The target is a bacterial thioesterase family protein, with this sequence: MPYDFKIQRRVEFSETDMAGIVHYSNFFKYMETAEHAFYRSIGHSVVMKDADQPLGWPRVHAECDYFAPLRFEDLVEVHMLVKEKKNKALTYVFRFYKLNGERVEVARGSLTAVCVTHTPDGMKAVPIPTELAARIDVAPAELLTCE

We start from a 94-residue minibinder: GRRWPARFRVVMDRYVNDDGEIVSEVTIDGDILASRVVGTAENADAYKDDDADLADLLNAEPFSAEFFDERTRALNRFTATPFGFSLRLLALAR

Predicted structure:
Amino acid sequence: MPYDFKIQRRVEFSETDMAGIVHYSNFFKYMETAEHAFYRSIGHSVVMKDADQPLGWPRVHAECDYFAPLRFEDLVEVHMLVKEKKNKALTYVFRFYKLNGERVEVARGSLTAVCVTHTPDGMKAVPIPTELAARIDVAPAELLTCE
Amino acid sequence: GRRWPARFRVVMDRYVNDDGEIVSEVTIDGDILASRVVGTAENADAYKDDDADLADLLNAEPFSAEFFDERTRALNRFTATPFGFSLRLLALAR
Repeated sequence: MPYDFKIQRRVEFSETDMAGIVHYSNFFKYMETAEHAFYRSIGHSVVMKDADQPLGWPRVHAECDYFAPLRFEDLVEVHMLVKEKKNKALTYVFRFYKLNGERVEVARGSLTAVCVTHTPDGMKAVPIPTELAARIDVAPAELLTCE
Repeated sequence: GRRWPARFRVVMDRYVNDDGEIVSEVTIDGDILASRVVGTAENADAYKDDDADLADLLNAEPFSAEFFDERTRALNRFTATPFGFSLRLLALAR
């Protein structure tokens, strides 16, 4: 069962600010890109529009720790790991590496997502669908604590 | 030099405190930039359960435009960028 996924992407000009570095908010978009790719790699999508049970993944927690900037044209690896799988929620961690020459870690992020349905009274947390939960493992503790 | 220091950390969180209050909070390097009680949890201990309905944290009072503007201004002053928080992060519910 997979517990991680890696993507690579190049920093685009529209992602940078007047100072020439990636605006910090784009790291959260990079996290979501890696999450989407992970779901595709296990035969699913984050948009699970089953006619019987449409599901969402809103976040109750988001964080990012920034060590060094990214610049236009940098090649970036985003490594997502599953940190925690609860009955109705998932927590991911993300490690960002700049690949221009030596591999350098530039940031670490985390997202906690709740599996929900929408009701007339608001969102309601529901169990992660069995087919999806069965395809997701938690990363080994040693990988989660590697600093 | 850039205004980006060697390191910094941004955290956006919704949680239930010891008094049963639902708190929406943004910190940078441990400094609280914005914190607001947005609701109360009927049973604070229920959120420790594996089956907890964490969606209740998102159903509480949504971020107002005023609260968002305050968080954006605080974060912009810290990061030295002209652009504030993405509305994407404030919409932790989809």

At the center of the site is a target strand, V60 to Y66, which pairs with the binder's first strand through backbone hydrogen bonds. To one side lie the target's Y24 and F28. To the other are its K86–K88 loop and a largely nonpolar patch around V60, V114 and M123.

Every structure and outcome here is computed, with each effect judged from a predicted interface and none measured. At each step we mutate the best design so far, the parent, and compare the two.

## Step 1

We begin with R9Y/V11H/F85V. Binder R9 forms a salt bridge with target E63 and rests against D65, while binder V11 and F85 touch target E63 and Y24, respectively.

Predicted affinity decreases sharply, and no reliable complex emerges. Losing a positive charge beside two acids is a plausible cause, though any of the three mutations could contribute.

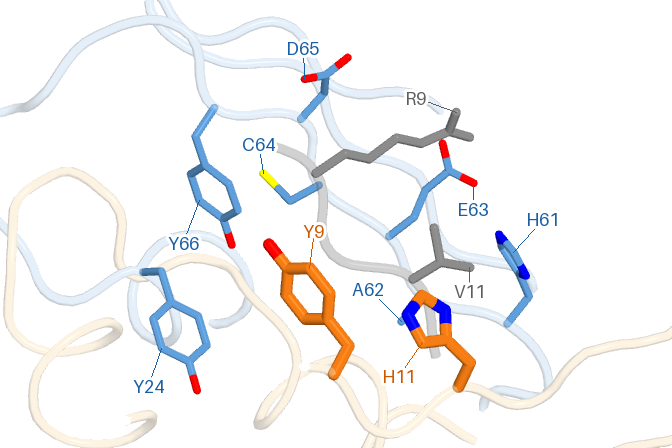
R9Y/V11H overlaid on the parent near target E63 and D65, with old side chains gray, new ones orange and target residues blue. These views use one predicted model apiece and draw its polar contacts as dashes; the description keeps to bonds found in a majority of the models.

## Step 2

Next comes F8S/V11Y. Binder F8 meets target Y66 with both backbone and ring, and binder V11 sits against target E63.

The calculation strongly disfavors the pair and cannot place the binder with confidence. Serine may give up useful nonpolar contact, or tyrosine may crowd the paired strands.

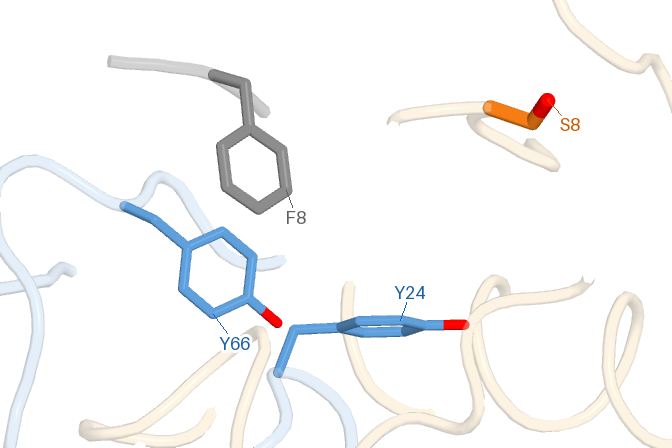
F8S overlaid on the parent beside target Y24 and Y66.

## Step 3

In R2H/R9D/L58V, binder R2 starts near a like charge, target R71. Binder R9 pairs with target E63, and binder L58 nestles against target P58, V60 and M123.

These mutations are predicted to diminish binding greatly, leaving the pose uncertain. Aspartate would face two target acids, and that repulsion could outweigh any relief at position 2.

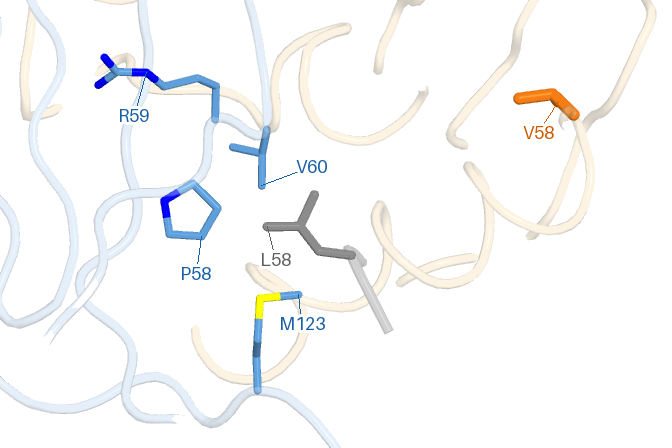
L58V overlaid on the parent near target P58, V60 and M123.

## Step 4

Now take R9P/R14K/F83R. Besides binder R9 and its salt bridge, this involves binder R14, whose backbone bonds to target V60, and binder F83, which has no steady partner.

Predicted affinity falls steeply, with no dependable pose. Proline is the natural suspect, since it removes the charge and tends to distort a strand.

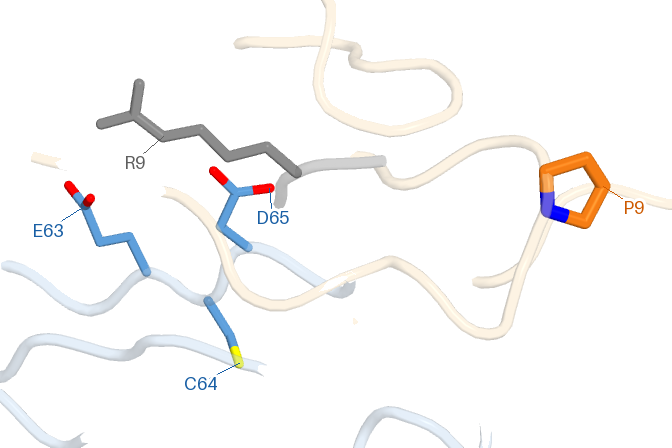
R9P overlaid on the parent opposite target E63, C64 and D65.

## Step 5

Of the binder residues replaced in W4F/F8V/L33K, only F8 has a steady contact, with target Y66.

Predicted affinity is essentially unchanged, so we keep the parent. The pose shifts, binder F4 reaches target F67, and binder V8 retains both the backbone bond and the packing with target Y66. Position 8 apparently can do without a ring.

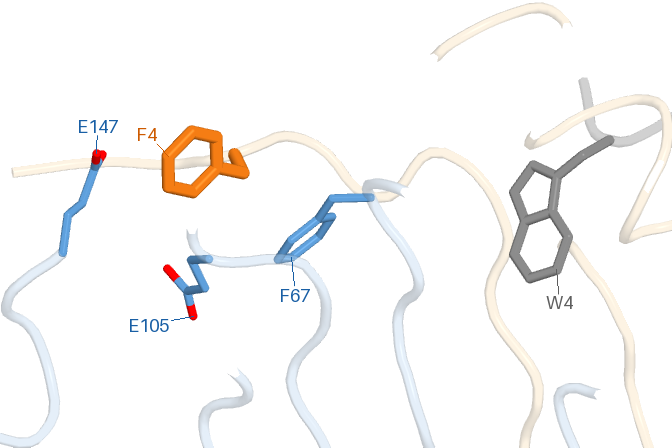
W4F near target F67, with the parent overlaid on the new pose.

## Step 6

With L58E/F83S, we replace the binder leucine lying against target P58, V60 and M123, along with a phenylalanine that lacks a steady contact.

The calculation disfavors this variant and finds no trustworthy arrangement. Burying a carboxylate in a nonpolar patch is probably costly, although the serine may share responsibility.

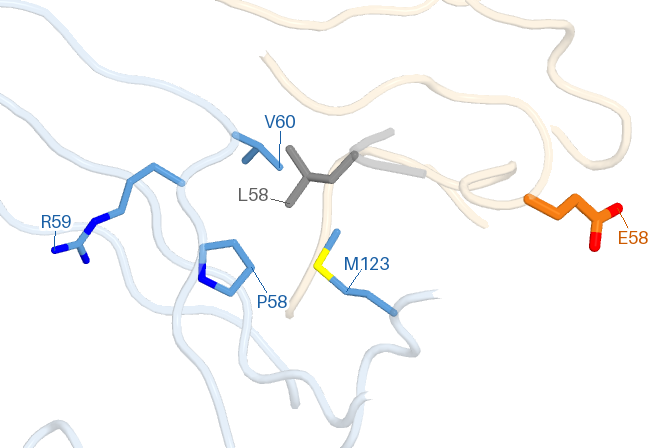
L58E overlaid on the parent among target P58, V60 and M123.

## Step 7

L54Y/A55T changes two neighbors. Binder L54 touches target V114, and binder A55 lies against target M123, K124 and A125.

Predicted affinity increases, and this becomes the parent. In a shifted pose, binder Y54 spans target V60, A89 and V114 and hydrogen-bonds to K86. Binder T55 bonds to the target's A125 backbone, and binder D50 gains a backbone-to-backbone bond with target N87. Both new side chains combine nonpolar surface with a hydroxyl, which seems to suit a greasy patch with a polar rim. We cannot divide the credit between them.

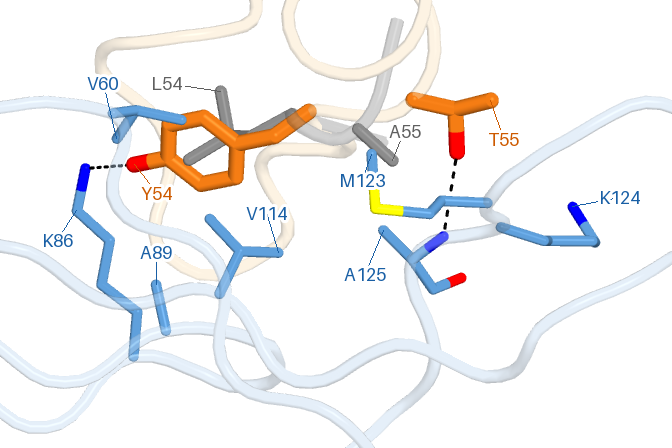
L54Y/A55T among target V60, K86, A89, V114 and A125.

## Step 8

Consider R9M/D53E/Y54L. Binder R9 now forms salt bridges with target E63 and D65, binder D53 pairs with target K88, and binder Y54 has the contacts we just saw.

Binding is predicted to diminish drastically, and the pose becomes unreliable. Leucine at 54 was compatible with the starting complex, so suspicion falls more on the lost arginine. Every replacement of R9 has accompanied a large predicted loss, though never as a lone mutation.

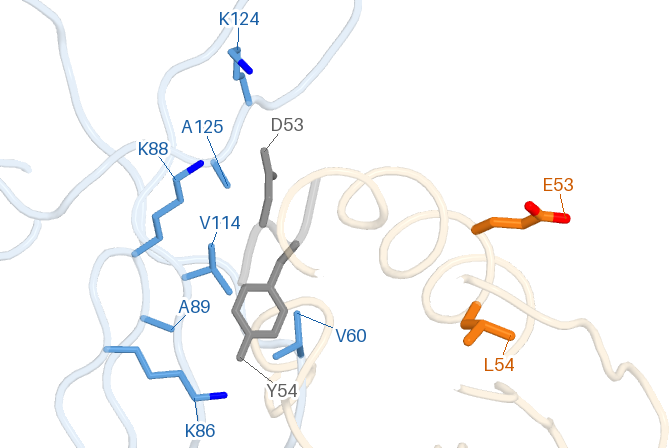
D53E/Y54L overlaid on the parent near target K86, K88 and V114.

## Step 9

F8A/M12I/L58A alters three nonpolar contacts: binder F8 with target Y24 and Y66, binder M12 with target F28, and binder L58 with target P58, V60 and V114.

The calculation is indifferent, and the parent stays. Binder A8 and I12 keep their backbone bonds, I12 still reaches target F28, and binder A58 only grazes the patch. Binder R7 gains a salt bridge to target D65, which may compensate. Bulk at 8 and 58 looks dispensable here.

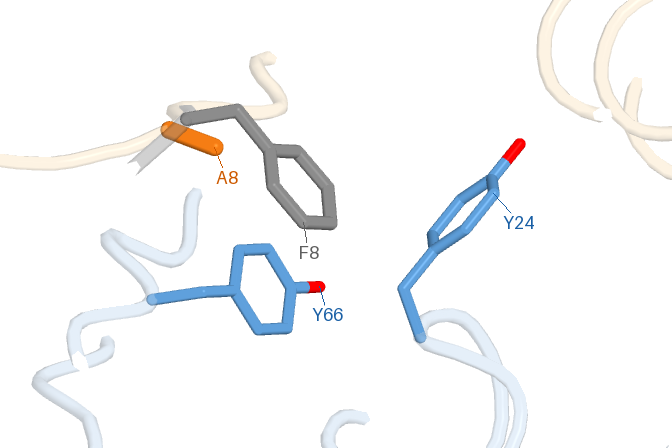
F8A beside target Y24 and Y66.

## Step 10

D51E/F83Q concerns two faint contacts, binder D51 with target N87 and binder F83 with target I21.

Predicted affinity holds level. The longer binder E51 hydrogen-bonds to target N87, while Q83 finds no steady partner. Binder Y47 loses its bond to target K86, so gains and losses may cancel.

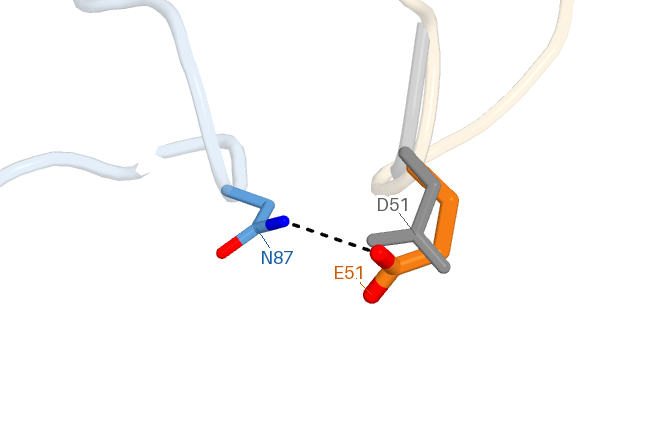
D51E next to target N87.

## Step 11

In R3I/F83A, binder R3 has no lasting contact and binder F83 merely brushes target I21.

Again, predicted binding hardly moves. Neither replacement engages the target, suggesting that the original side chains contribute little in this pose.

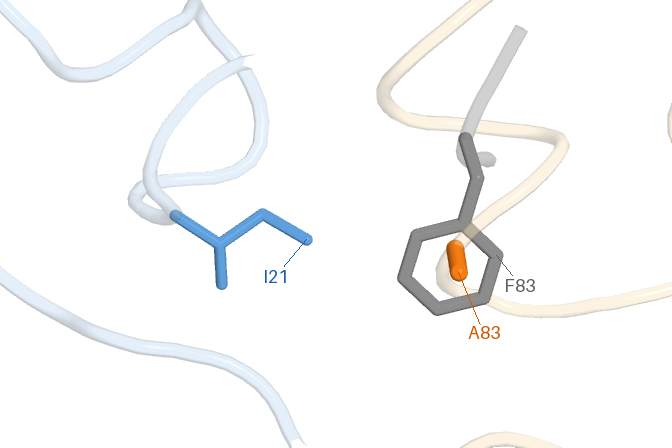
F83A near target I21.

## Step 12

F85L/L90F swaps residue types at two binder positions, neither in steady contact in this parent.

The calculation shows no real preference. Binder F90 now touches target A62 and binder L85 stays uninvolved, so an added contact need not bring a predicted gain.

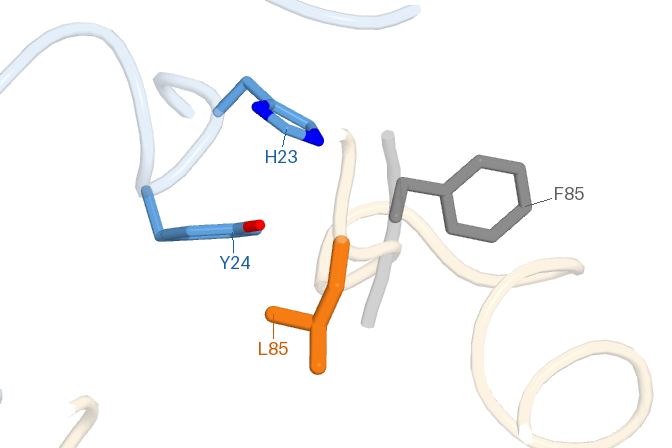
F85L near target H23 and Y24.

## Step 13

We turn to F68E/A74S/F83Y. Binder F68 and A74 have no steady contacts, and binder F83 only skims target I21.

The trio is predicted to boost binding greatly, and we carry it forward. The pose shifts, with binder Y83 lying against target M123 and pairing its backbone with target R59. Binder S74 lightly touches target H23 and Y24, while E68 has no steady partner. Elsewhere, binder D69 hydrogen-bonds to target Y24 and binder V10 meets target F28. The benefit may come from this broader reseating, and no single mutation can claim it.

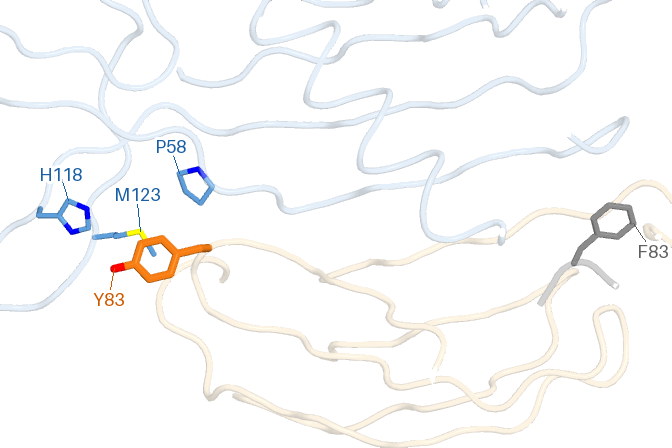
F83Y near target P58, H118 and M123, with the previous parent overlaid on the new pose.

## Step 14

For R7Y/L89H, binder R7 starts with a salt bridge to target D65 and packing against F67. Binder L89 touches target H23.

Predicted affinity stays about the same, and so we retain the parent. Binder Y7 hydrogen-bonds to target D65 and keeps the F67 contact, while binder H89 still meets target H23. A neutral donor appears sufficient at position 7.

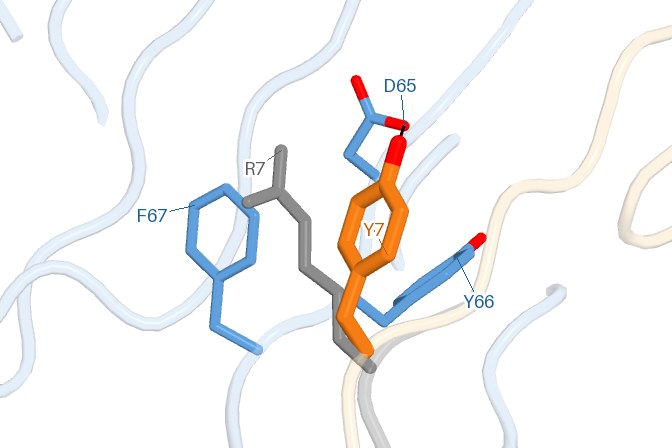
R7Y beside target D65, Y66 and F67.

## Step 15

In M12V/R14S/K48P, binder M12 and R14 make backbone bonds to target A62 and V60, and M12 also reaches target F28. Binder K48 just brushes target K86.

This combination is heavily disfavored by the calculation. Both backbone bonds survive, but binder V12 falls short of target F28. Binder D69 loses target Y24, and binder Y83 loses its bond to target R59. The shorter side chains, or a proline in a binder helix, may unsettle the fit.

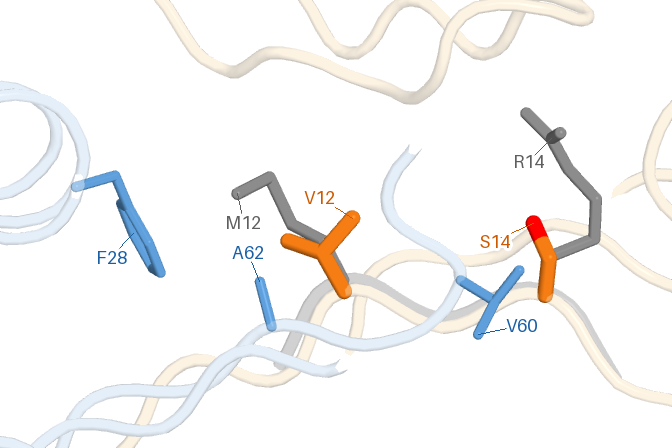
M12V/R14S opposite target F28, V60 and A62.

## Step 16

Here we try D51N/G84R/L87A. Binder D51 hydrogen-bonds to target N87, binder G84 grazes target R59, and binder L87 rests on target Y24 and S25.

Predicted affinity decreases substantially. Binder N51 keeps only a faint contact, and R84 and A87 have no steady ones. Binder D69 and N76 also lose interactions with target Y24. Trimming the leucine may loosen this whole flank, while a new arginine near target R59 could add repulsion.

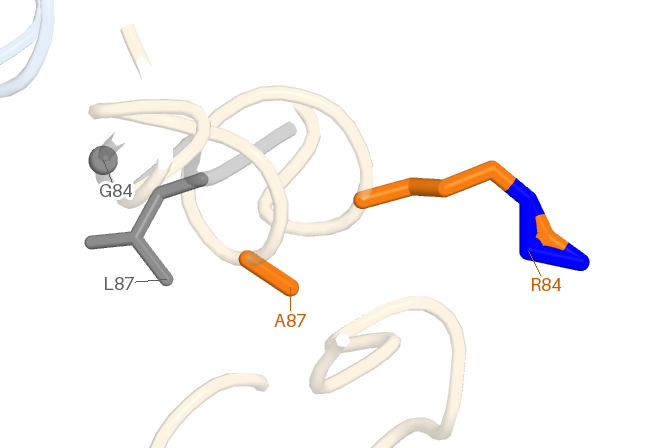
G84R/L87A, with the parent overlaid on the new pose and no target residue close enough to draw.

## What this target wants

The best design comes from step 13 and carries L54Y/A55T/F68E/A74S/F83Y. Its modelled interface is confident, and its predicted affinity is far above that of the start.

Its sequence is: GRRWPARFRVVMDRYVNDDGEIVSEVTIDGDILASRVVGTAENADAYKDDDADYTDLLNAEPFSAEFEDERTRSLNRFTATPYGFSLRLLALAR

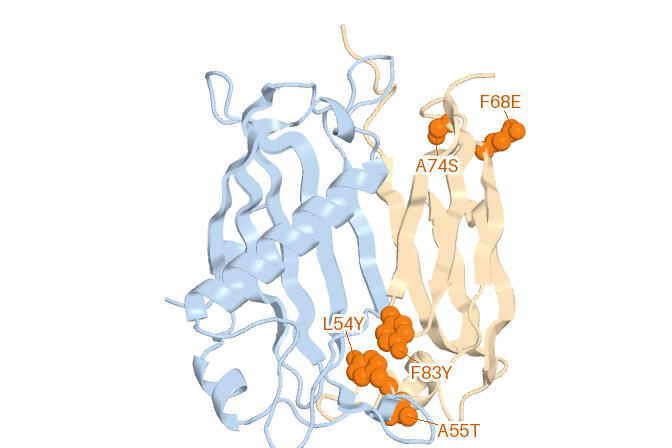
The final complex, with the target pale blue, the binder pale orange and the mutated side chains as orange spheres.

The predictions favor keeping binder positions 8 to 14 paired with the target's V60–Y66 strand. They favor arginine at 9, facing target E63 and D65, valine at 11, and methionine or isoleucine at 12 to reach target F28. Position 8 tolerates smaller nonpolar residues, and position 7 accepts arginine or tyrosine.

On one flank, the preferred binder has Y54 and T55, offering packing and hydrogen bonds near target K86, V114 and A125, with a nonpolar residue at 58 and Y83 against target M123. On the other, it surrounds target Y24 with nonpolar L87 and hydrogen-bonding D69 and N76. Binder E68 and S74 arrive together with Y83 and are best kept with it.

The calculations argue against replacing binder R9, enlarging 11, putting charge at 58, or trimming 12 and 87. Each warning rests on combined mutations, so the role of any single residue remains an inference.